A glycine just past the end of a helix marks the binding site on the target, a MoaD/ThiS family protein from Streptomyces. Having no side chain, it leaves the backbone accessible beside a hydrophobic patch bordered by acidic residues. The binder is an 80-residue helical minibinder. All structures and binding outcomes here are computational estimates, and none has been measured.

Target sequence: MARVRIIVYPLTGGGGRRVRANGEILGRARSLGELLEFLRRAGLDPEDVDLRDPELFEWRGGGPDLWE

Starting binder sequence: SEEEEEEIKRLVNELIQAMKEEDFEGVKRTGQELLRALKRAGESERNRRIRRFVIATMLIYYIMERREAAEKEKKKKKKQ

Co-folded model of the target and the binder:
């Protein structure tokens, strides 16, 4: 099975960061809280998801602390 | 342990079946159960890889579910 990774793109001029999983655009998150809400709606407990795991998340143009 | 490994294996097979059927609630339910089983089993390289697969799968199928719902609403409004 190919490695699956969640990509969080750099901030855009209009604000927020695009999020992609396996080539599909999940959406745009304007804050860390919005990204965590995507996880909750998918059925995940955000406390159990390591946002800094490089094998799961690829942060482009800044880590999980950069939203503005 | 062998019992924990067999439980994880069974749940992975169940998750894959839900994926094939595009059973969005099944993917969510089985994914959650599998993540709980992985917590009980403890850390290993194999279990970390399975956990990452489960997390990504749940997000992908959530995206697919949202997209399908949006497509239905778009068609409903356009065809009224």
């Amino acid at each position: 099975m190919a490695r699956v990774r969640i990509i969080v793109y750099p901030l855009t001029g209009g604000g927020g960061r695009r999020v992609r999983a396996n080539g599909e655009i999940l959406g745009r998150a304007r804050s860390l809280g919005e990204l965590l809400e995507f996880l909750r709606r998918a059925g995940l407990d955000p406390e159990d998801v390591d946002l800094r795991d490089p094998e799961l998340f690829e942060w482009r143009g800044g880590g999980p602390d950069l939203w503005e | 342990s062998e019992e924990e490994e067999e439980e994880i294996k069974r749940l992975v097979n169940e998750l894959i079946q839900a994926m094939k059927e595009e059973d969005f609630e099944g993917v969510k339910r089985t994914g959650q159960e599998l993540l709980r089983a992985l917590k009980r089993a403890g850390e290993s390289e194999r279990n970390r890889r399975i956990r990452r697969f489960v997390i990504a799968t749940m997000l992908i199928y959530y995206i697919m579910e949202r997209r399908e719902a949006a497509e239905k609403e778009k068609k409903k409004k356009k065809k009224q």

The binder's second helix meets that glycine, target G43, through K28 and Q32, while its third helix lays I55, A56, M58, L59 and I60 across the patch. Each design mutates the running best, initially the starting binder. Mutated positions always belong to the binder, and target residues are marked as such.

The first design combines I to R at position 55, R to K at position 66 and R to Q at position 67, and is predicted to bind far more weakly. R55 abandons hydrophobic packing against target L44 and L56 for a hydrogen bond to the backbone of target D48. K66 loses a backbone hydrogen bond to target L26, and Q67 replaces a salt bridge to target E24 with a hydrogen bond. Any of these losses may contribute.

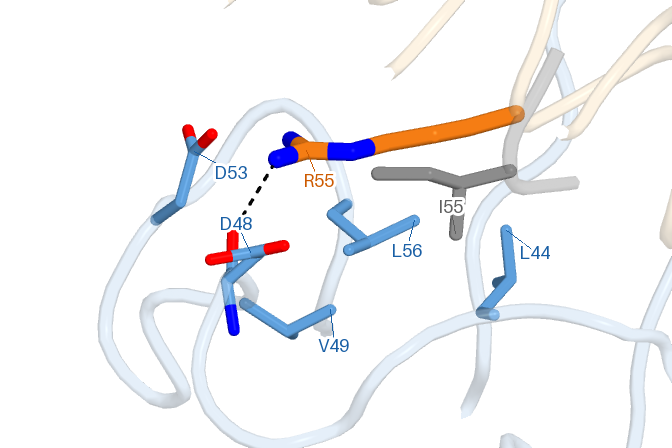
I to R at position 55 near target L44, D48 and L56, with the old side chain gray, the new one orange and target residues blue. The close-ups each come from a single predicted structure, whose polar contacts are dashed; the text follows the consensus of the predictions, so the two can differ.

Pairing K to P at position 39 with R to E at position 66 is predicted to be tolerated, without displacing the running best. The salt bridge to target D48 and the hydrogen bond to target L26 both disappear, suggesting that neither is essential.

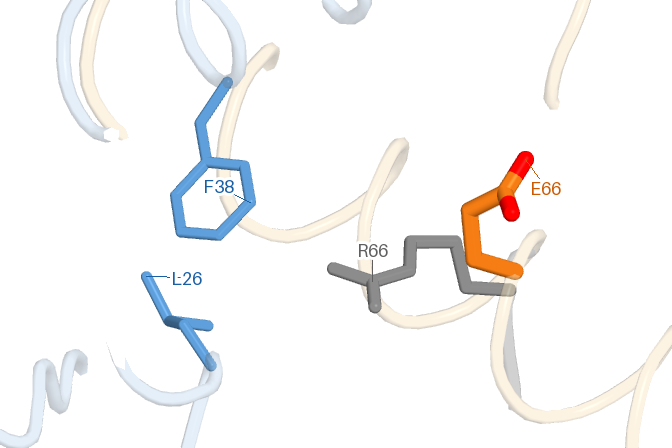
R to E at position 66, with target L26 and F38.

For R to K at position 52, Y to I at position 62 and R to Y at position 67, the predicted effect is strongly negative. The arginines they replace pair with target D53 and E24, and the tyrosine covers target L26, R41 and A42. The mutant cannot be placed reliably on the target, so its contacts are unknown.

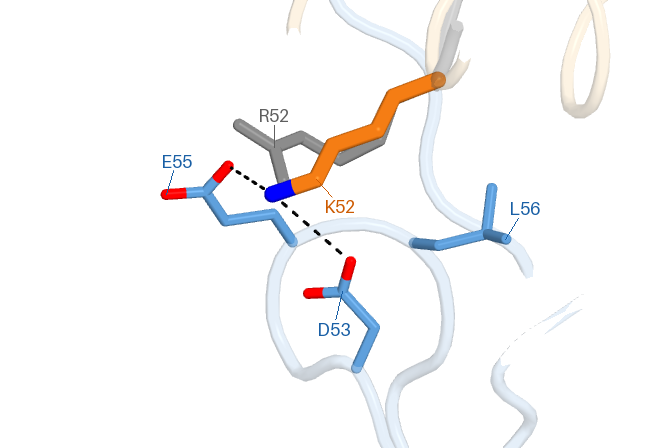
R to K at position 52, with target D53, E55 and L56.

A design with R to M at position 52, M to Y at position 58 and Y to M at position 62 is predicted to be severely damaging. No dependable binding geometry emerges. Losing the charge opposite target D53, crowding target G43 and L44, and removing the ring beside target R41 are all possible causes.

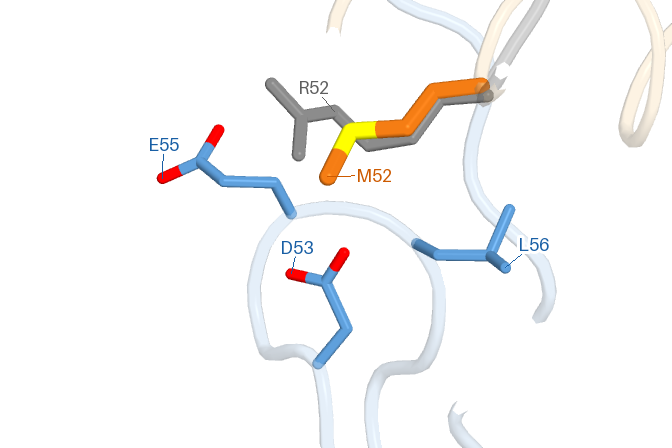
R to M at position 52, overlaid on the earlier design's pose near target D53, E55 and L56.

Together, K to R at position 28, I to Y at position 55 and L to F at position 59 are predicted to impair binding greatly. In the running best, I55 and L59 both rest on target L44, and L59 also reaches target I6, L39 and A42. Aromatic rings may be too bulky here, but the modelled complex is too uncertain to show this.

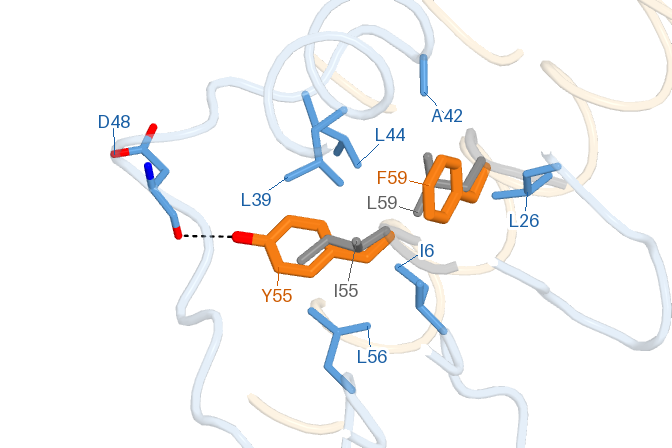
L to F at position 59 and I to Y at position 55, with target I6, L39, L44 and L56.

Predicted binding is essentially unchanged by K to R at position 28 with I to H at position 60. R28 adds target A42 to its contact with target G43, and position 60 shifts from target A21 and N22 to N22 and E24. Both positions appear accommodating, but neither mutation is kept.

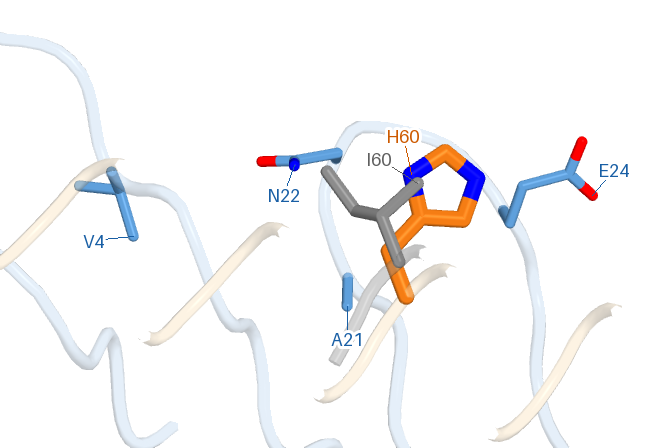
I to H at position 60, with target A21, N22 and E24.

K to A at position 39 with I to F at position 60 has a neutral predicted effect and is set aside. Alanine gives up the salt bridge to target D48, while phenylalanine retains target A21 and N22 and extends to E24 and L26. The changes may offset each other, or both may matter little.

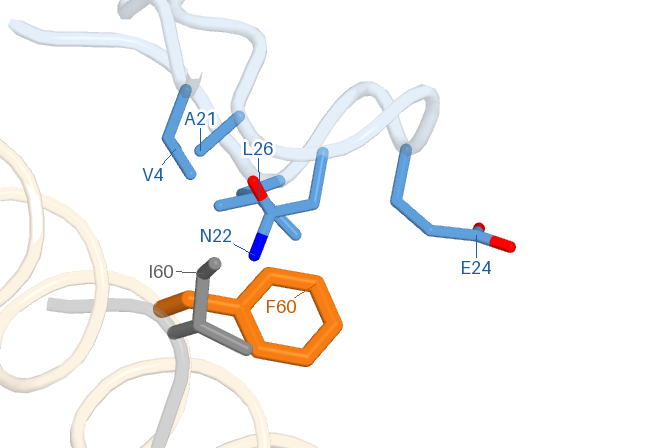
I to F at position 60, with target A21, N22, E24 and L26.

With K to R at position 39 and F to W at position 53, the design is predicted to bind about as well as the running best, which stands. R39 pairs with target D45 as well as D48, and W53 lies against target M1 as phenylalanine does. The added salt bridge brings no evident benefit.

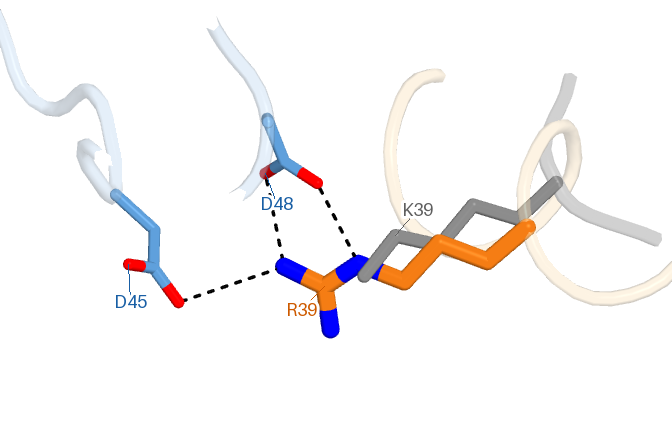
K to R at position 39, with target D45 and D48.

Combining K to F at position 39, F to L at position 53 and L to Y at position 59 is predicted to be highly damaging. F39 loses target D48, and L53 moves from target M1 to V4. Y59 reaches further among the target's hydrophobic residues, including V19, L35 and F38, where burying its hydroxyl may cost more than the extra packing returns.

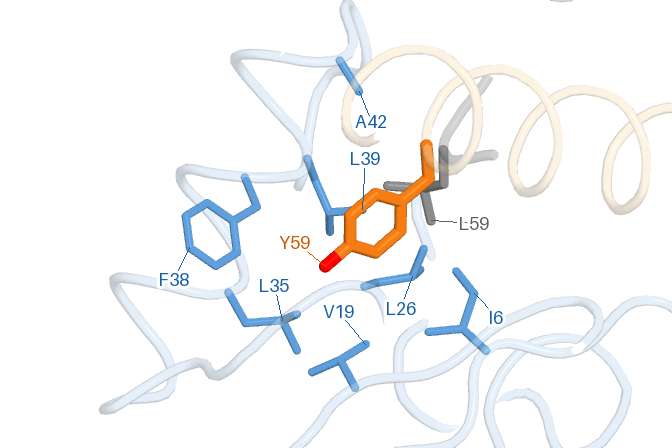
L to Y at position 59, with target I6, V19, L35 and F38.

The design carrying K to E at position 39 and Y to I at position 62 is predicted to bind much more weakly. I62 keeps target R41 and A42 but loses target L26, and E39 forfeits the salt bridge to target D48. Since other designs tolerate losing that bridge, charge repulsion or a poor fit of the branched isoleucine seems a likelier cause.

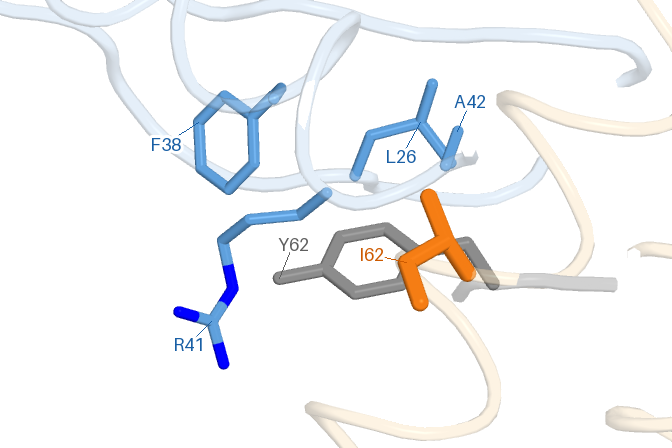
Y to I at position 62, with target L26, R41 and A42.

M to P at position 58 with L to T at position 59 has a strongly negative predicted effect. The original residues cover target G43, L44 and the adjoining patch, whereas the mutant has no trustworthy placement. Proline probably distorts the helix, and the smaller, polar threonine may fill the patch poorly.

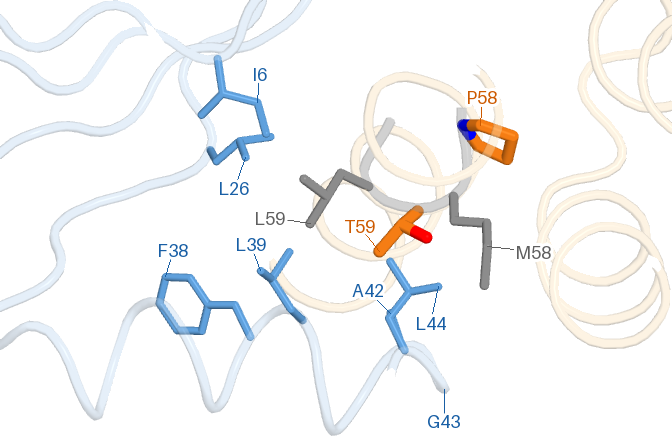
L to T at position 59 and M to P at position 58, with target I6, L39, G43 and L44.

R to H at position 52 with M to I at position 64 is predicted to improve binding, and this design becomes the running best. Histidine replaces the salt bridge to target D53 with a hydrogen bond, stays against target E55 and gains target L56. Binder R48 also picks up a salt bridge to target E55. Position 64 makes no persistent contact before or after, so the compact ring at the boundary of acidic and hydrophobic surface is the likelier contributor, though it is not tested alone.

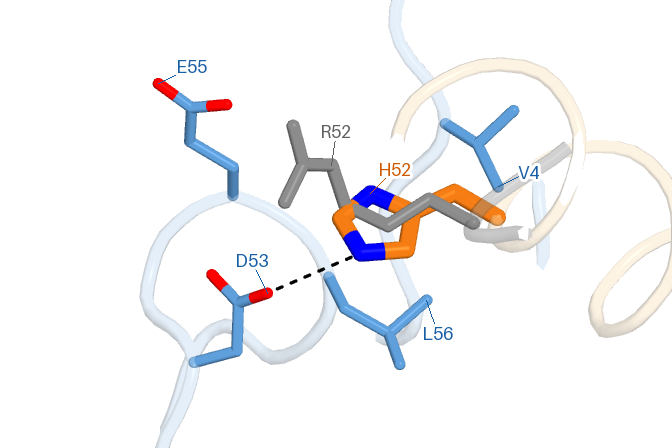
R to H at position 52, with target D53, E55 and L56.

On this background, K to L at position 39 and I to L at position 55 are predicted to impair binding severely. The original residues engage target D48 and L44, respectively, and the new interface cannot be modelled with confidence. Side-chain shape may matter at position 55, although a cost from binder L39 cannot be excluded.

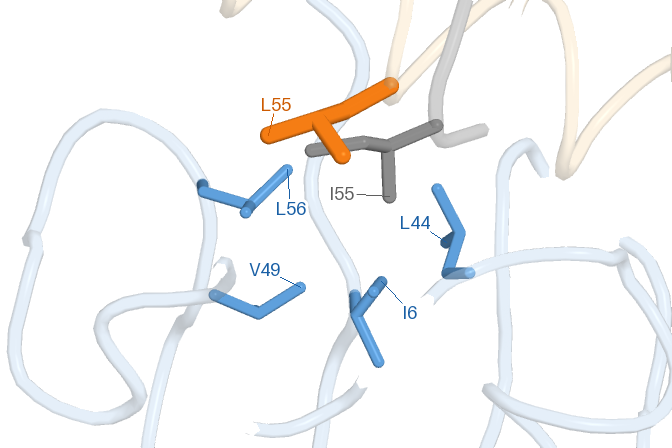
I to L at position 55, with target L44, V49 and L56.

Introducing F to Y at position 53 and R to T at position 67 is predicted to weaken binding sharply. Y53 leaves target M1 and only grazes target V4, while T67 loses the salt bridge to target E24. The helix may thus be less secure at both ends of the patch.

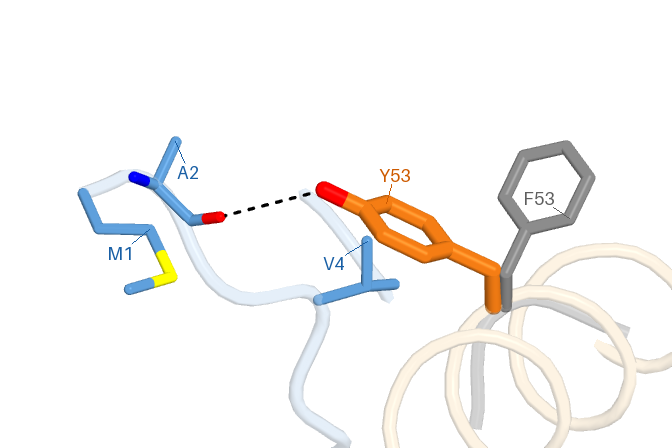
F to Y at position 53, with target M1, A2 and V4.

The combination of R to K at position 51, Y to Q at position 62 and K to N at position 79 is predicted to be advantageous and is carried forward. Q62 preserves the packing against target R41 and A42, and binder M58 now also reaches target A42. K51 newly brushes target D48, while position 79 stays out of contact. A slimmer polar side chain may suit the edge of the patch, but these small shifts do not clearly explain the gain.

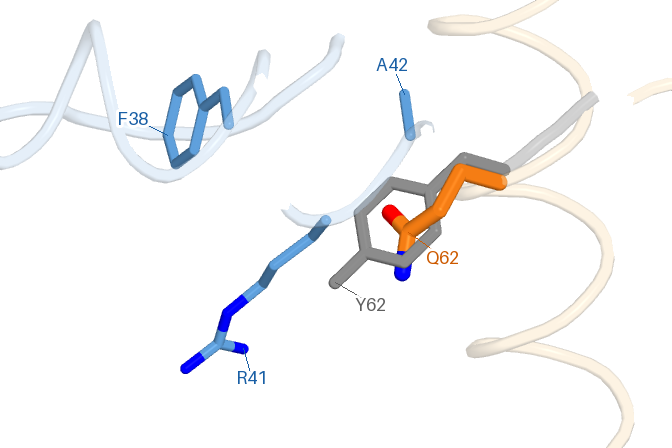
Y to Q at position 62, with target F38, R41 and A42.

A to L at position 18 and K to P at position 78 are predicted to be tolerated, and the running best is unchanged. These positions lie in the first helix and near the end of the third, and neither engages the target before or after mutation.

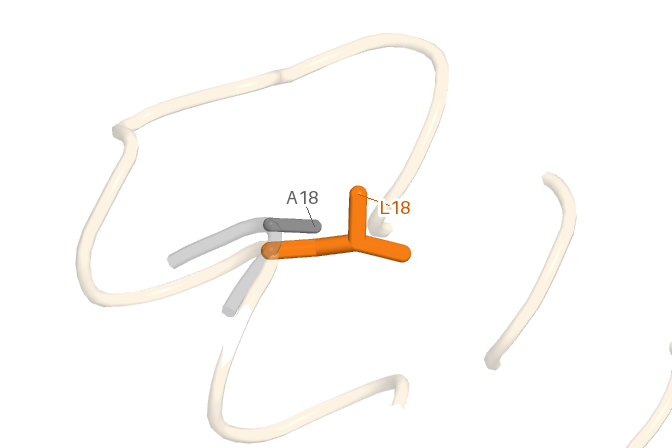
A to L at position 18, with no target residue near enough to show.

With R to K at position 29 and I to A at position 63, the design is predicted to bind more tightly and becomes the running best. Position 29 remains off the interface, and A63 still meets target L26. Binder I55 regains target L56 as binder L59 loses target A42. A small, helix-favoring alanine may let the helix settle better, although the mutations are not separated.

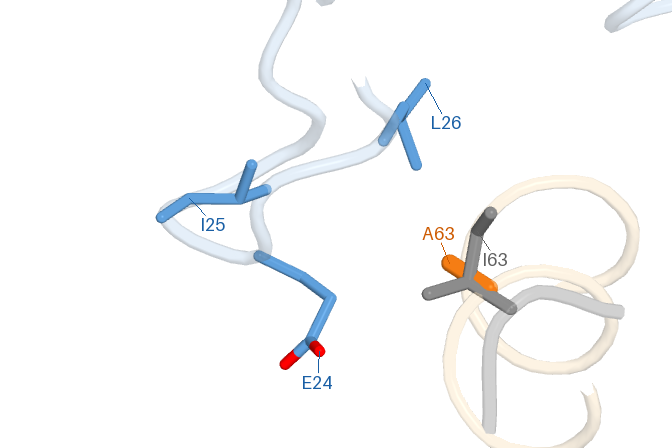
I to A at position 63, with target E24, I25 and L26.

For R to K at position 48, E to K at position 71 and E to K at position 73, the predicted effect is neutral, and none is kept. Lysine preserves the arginine's salt bridges to target D53 and E55, while the reversed charges further along the helix find no stable target partner.

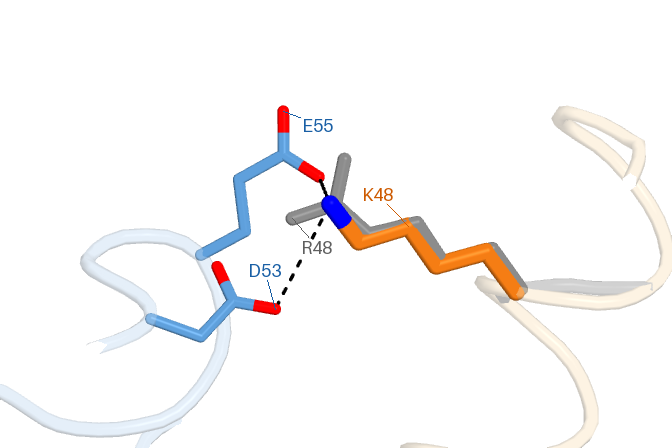
R to K at position 48, with target D53 and E55.

Q to A at position 17 with R to K at position 48 leaves predicted binding about level and is not adopted. Position 17 lies outside the interface, and K48 again pairs with target D53 and E55, suggesting that either basic residue serves.

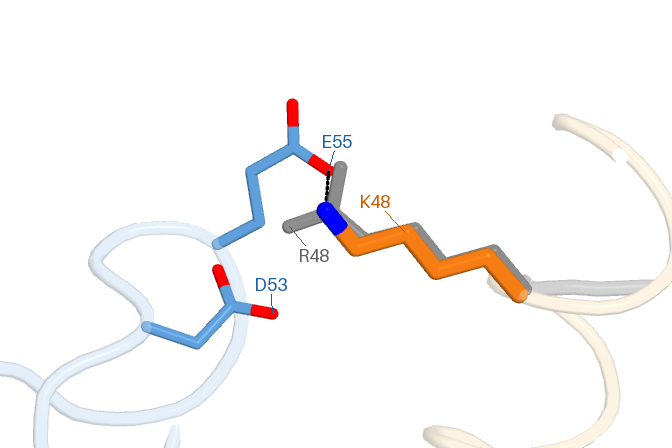
R to K at position 48, beside target D53 and E55.

The best design overall carries K29, K51, H52, Q62, A63, I64 and N79. It is predicted to bind far more tightly than the starting binder, through a confidently modelled interface.

Final binder sequence: SEEEEEEIKRLVNELIQAMKEEDFEGVKKTGQELLRALKRAGESERNRRIKHFVIATMLIYQAIERREAAEKEKKKKKNQ

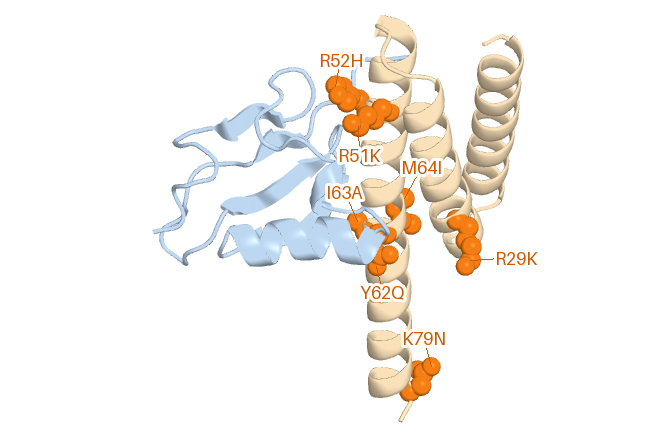
The final complex, with the target pale blue, the binder pale orange and side chains that differ from the start as orange spheres.

The predictions favor an unbroken helix with a nonaromatic hydrophobic center: I55 against target L44 and L56, M58 over target A42, G43 and L44, and L59 among target I6, L26, F38, L39 and L44. Around it, they favor F53 on target M1, histidine at position 52 beside target D53 and L56, glutamine at position 62 beside target R41, and a small residue at position 63 over target L26. Basic residues complement the acidic borders, with arginine or lysine at position 48 facing target D53 and E55, and R67 facing target E24. Position 60 accepts varied side chains, and the salt bridge from position 39 appears dispensable.

The predictions disfavor designs that alter I55, M58 or L59, whether by adding charge, polarity, aromatic bulk or proline, or merely by changing the branching. They also disfavor designs that remove R67 or place isoleucine or methionine at position 62. Because every design changes several residues at once, these preferences for individual positions remain inferences.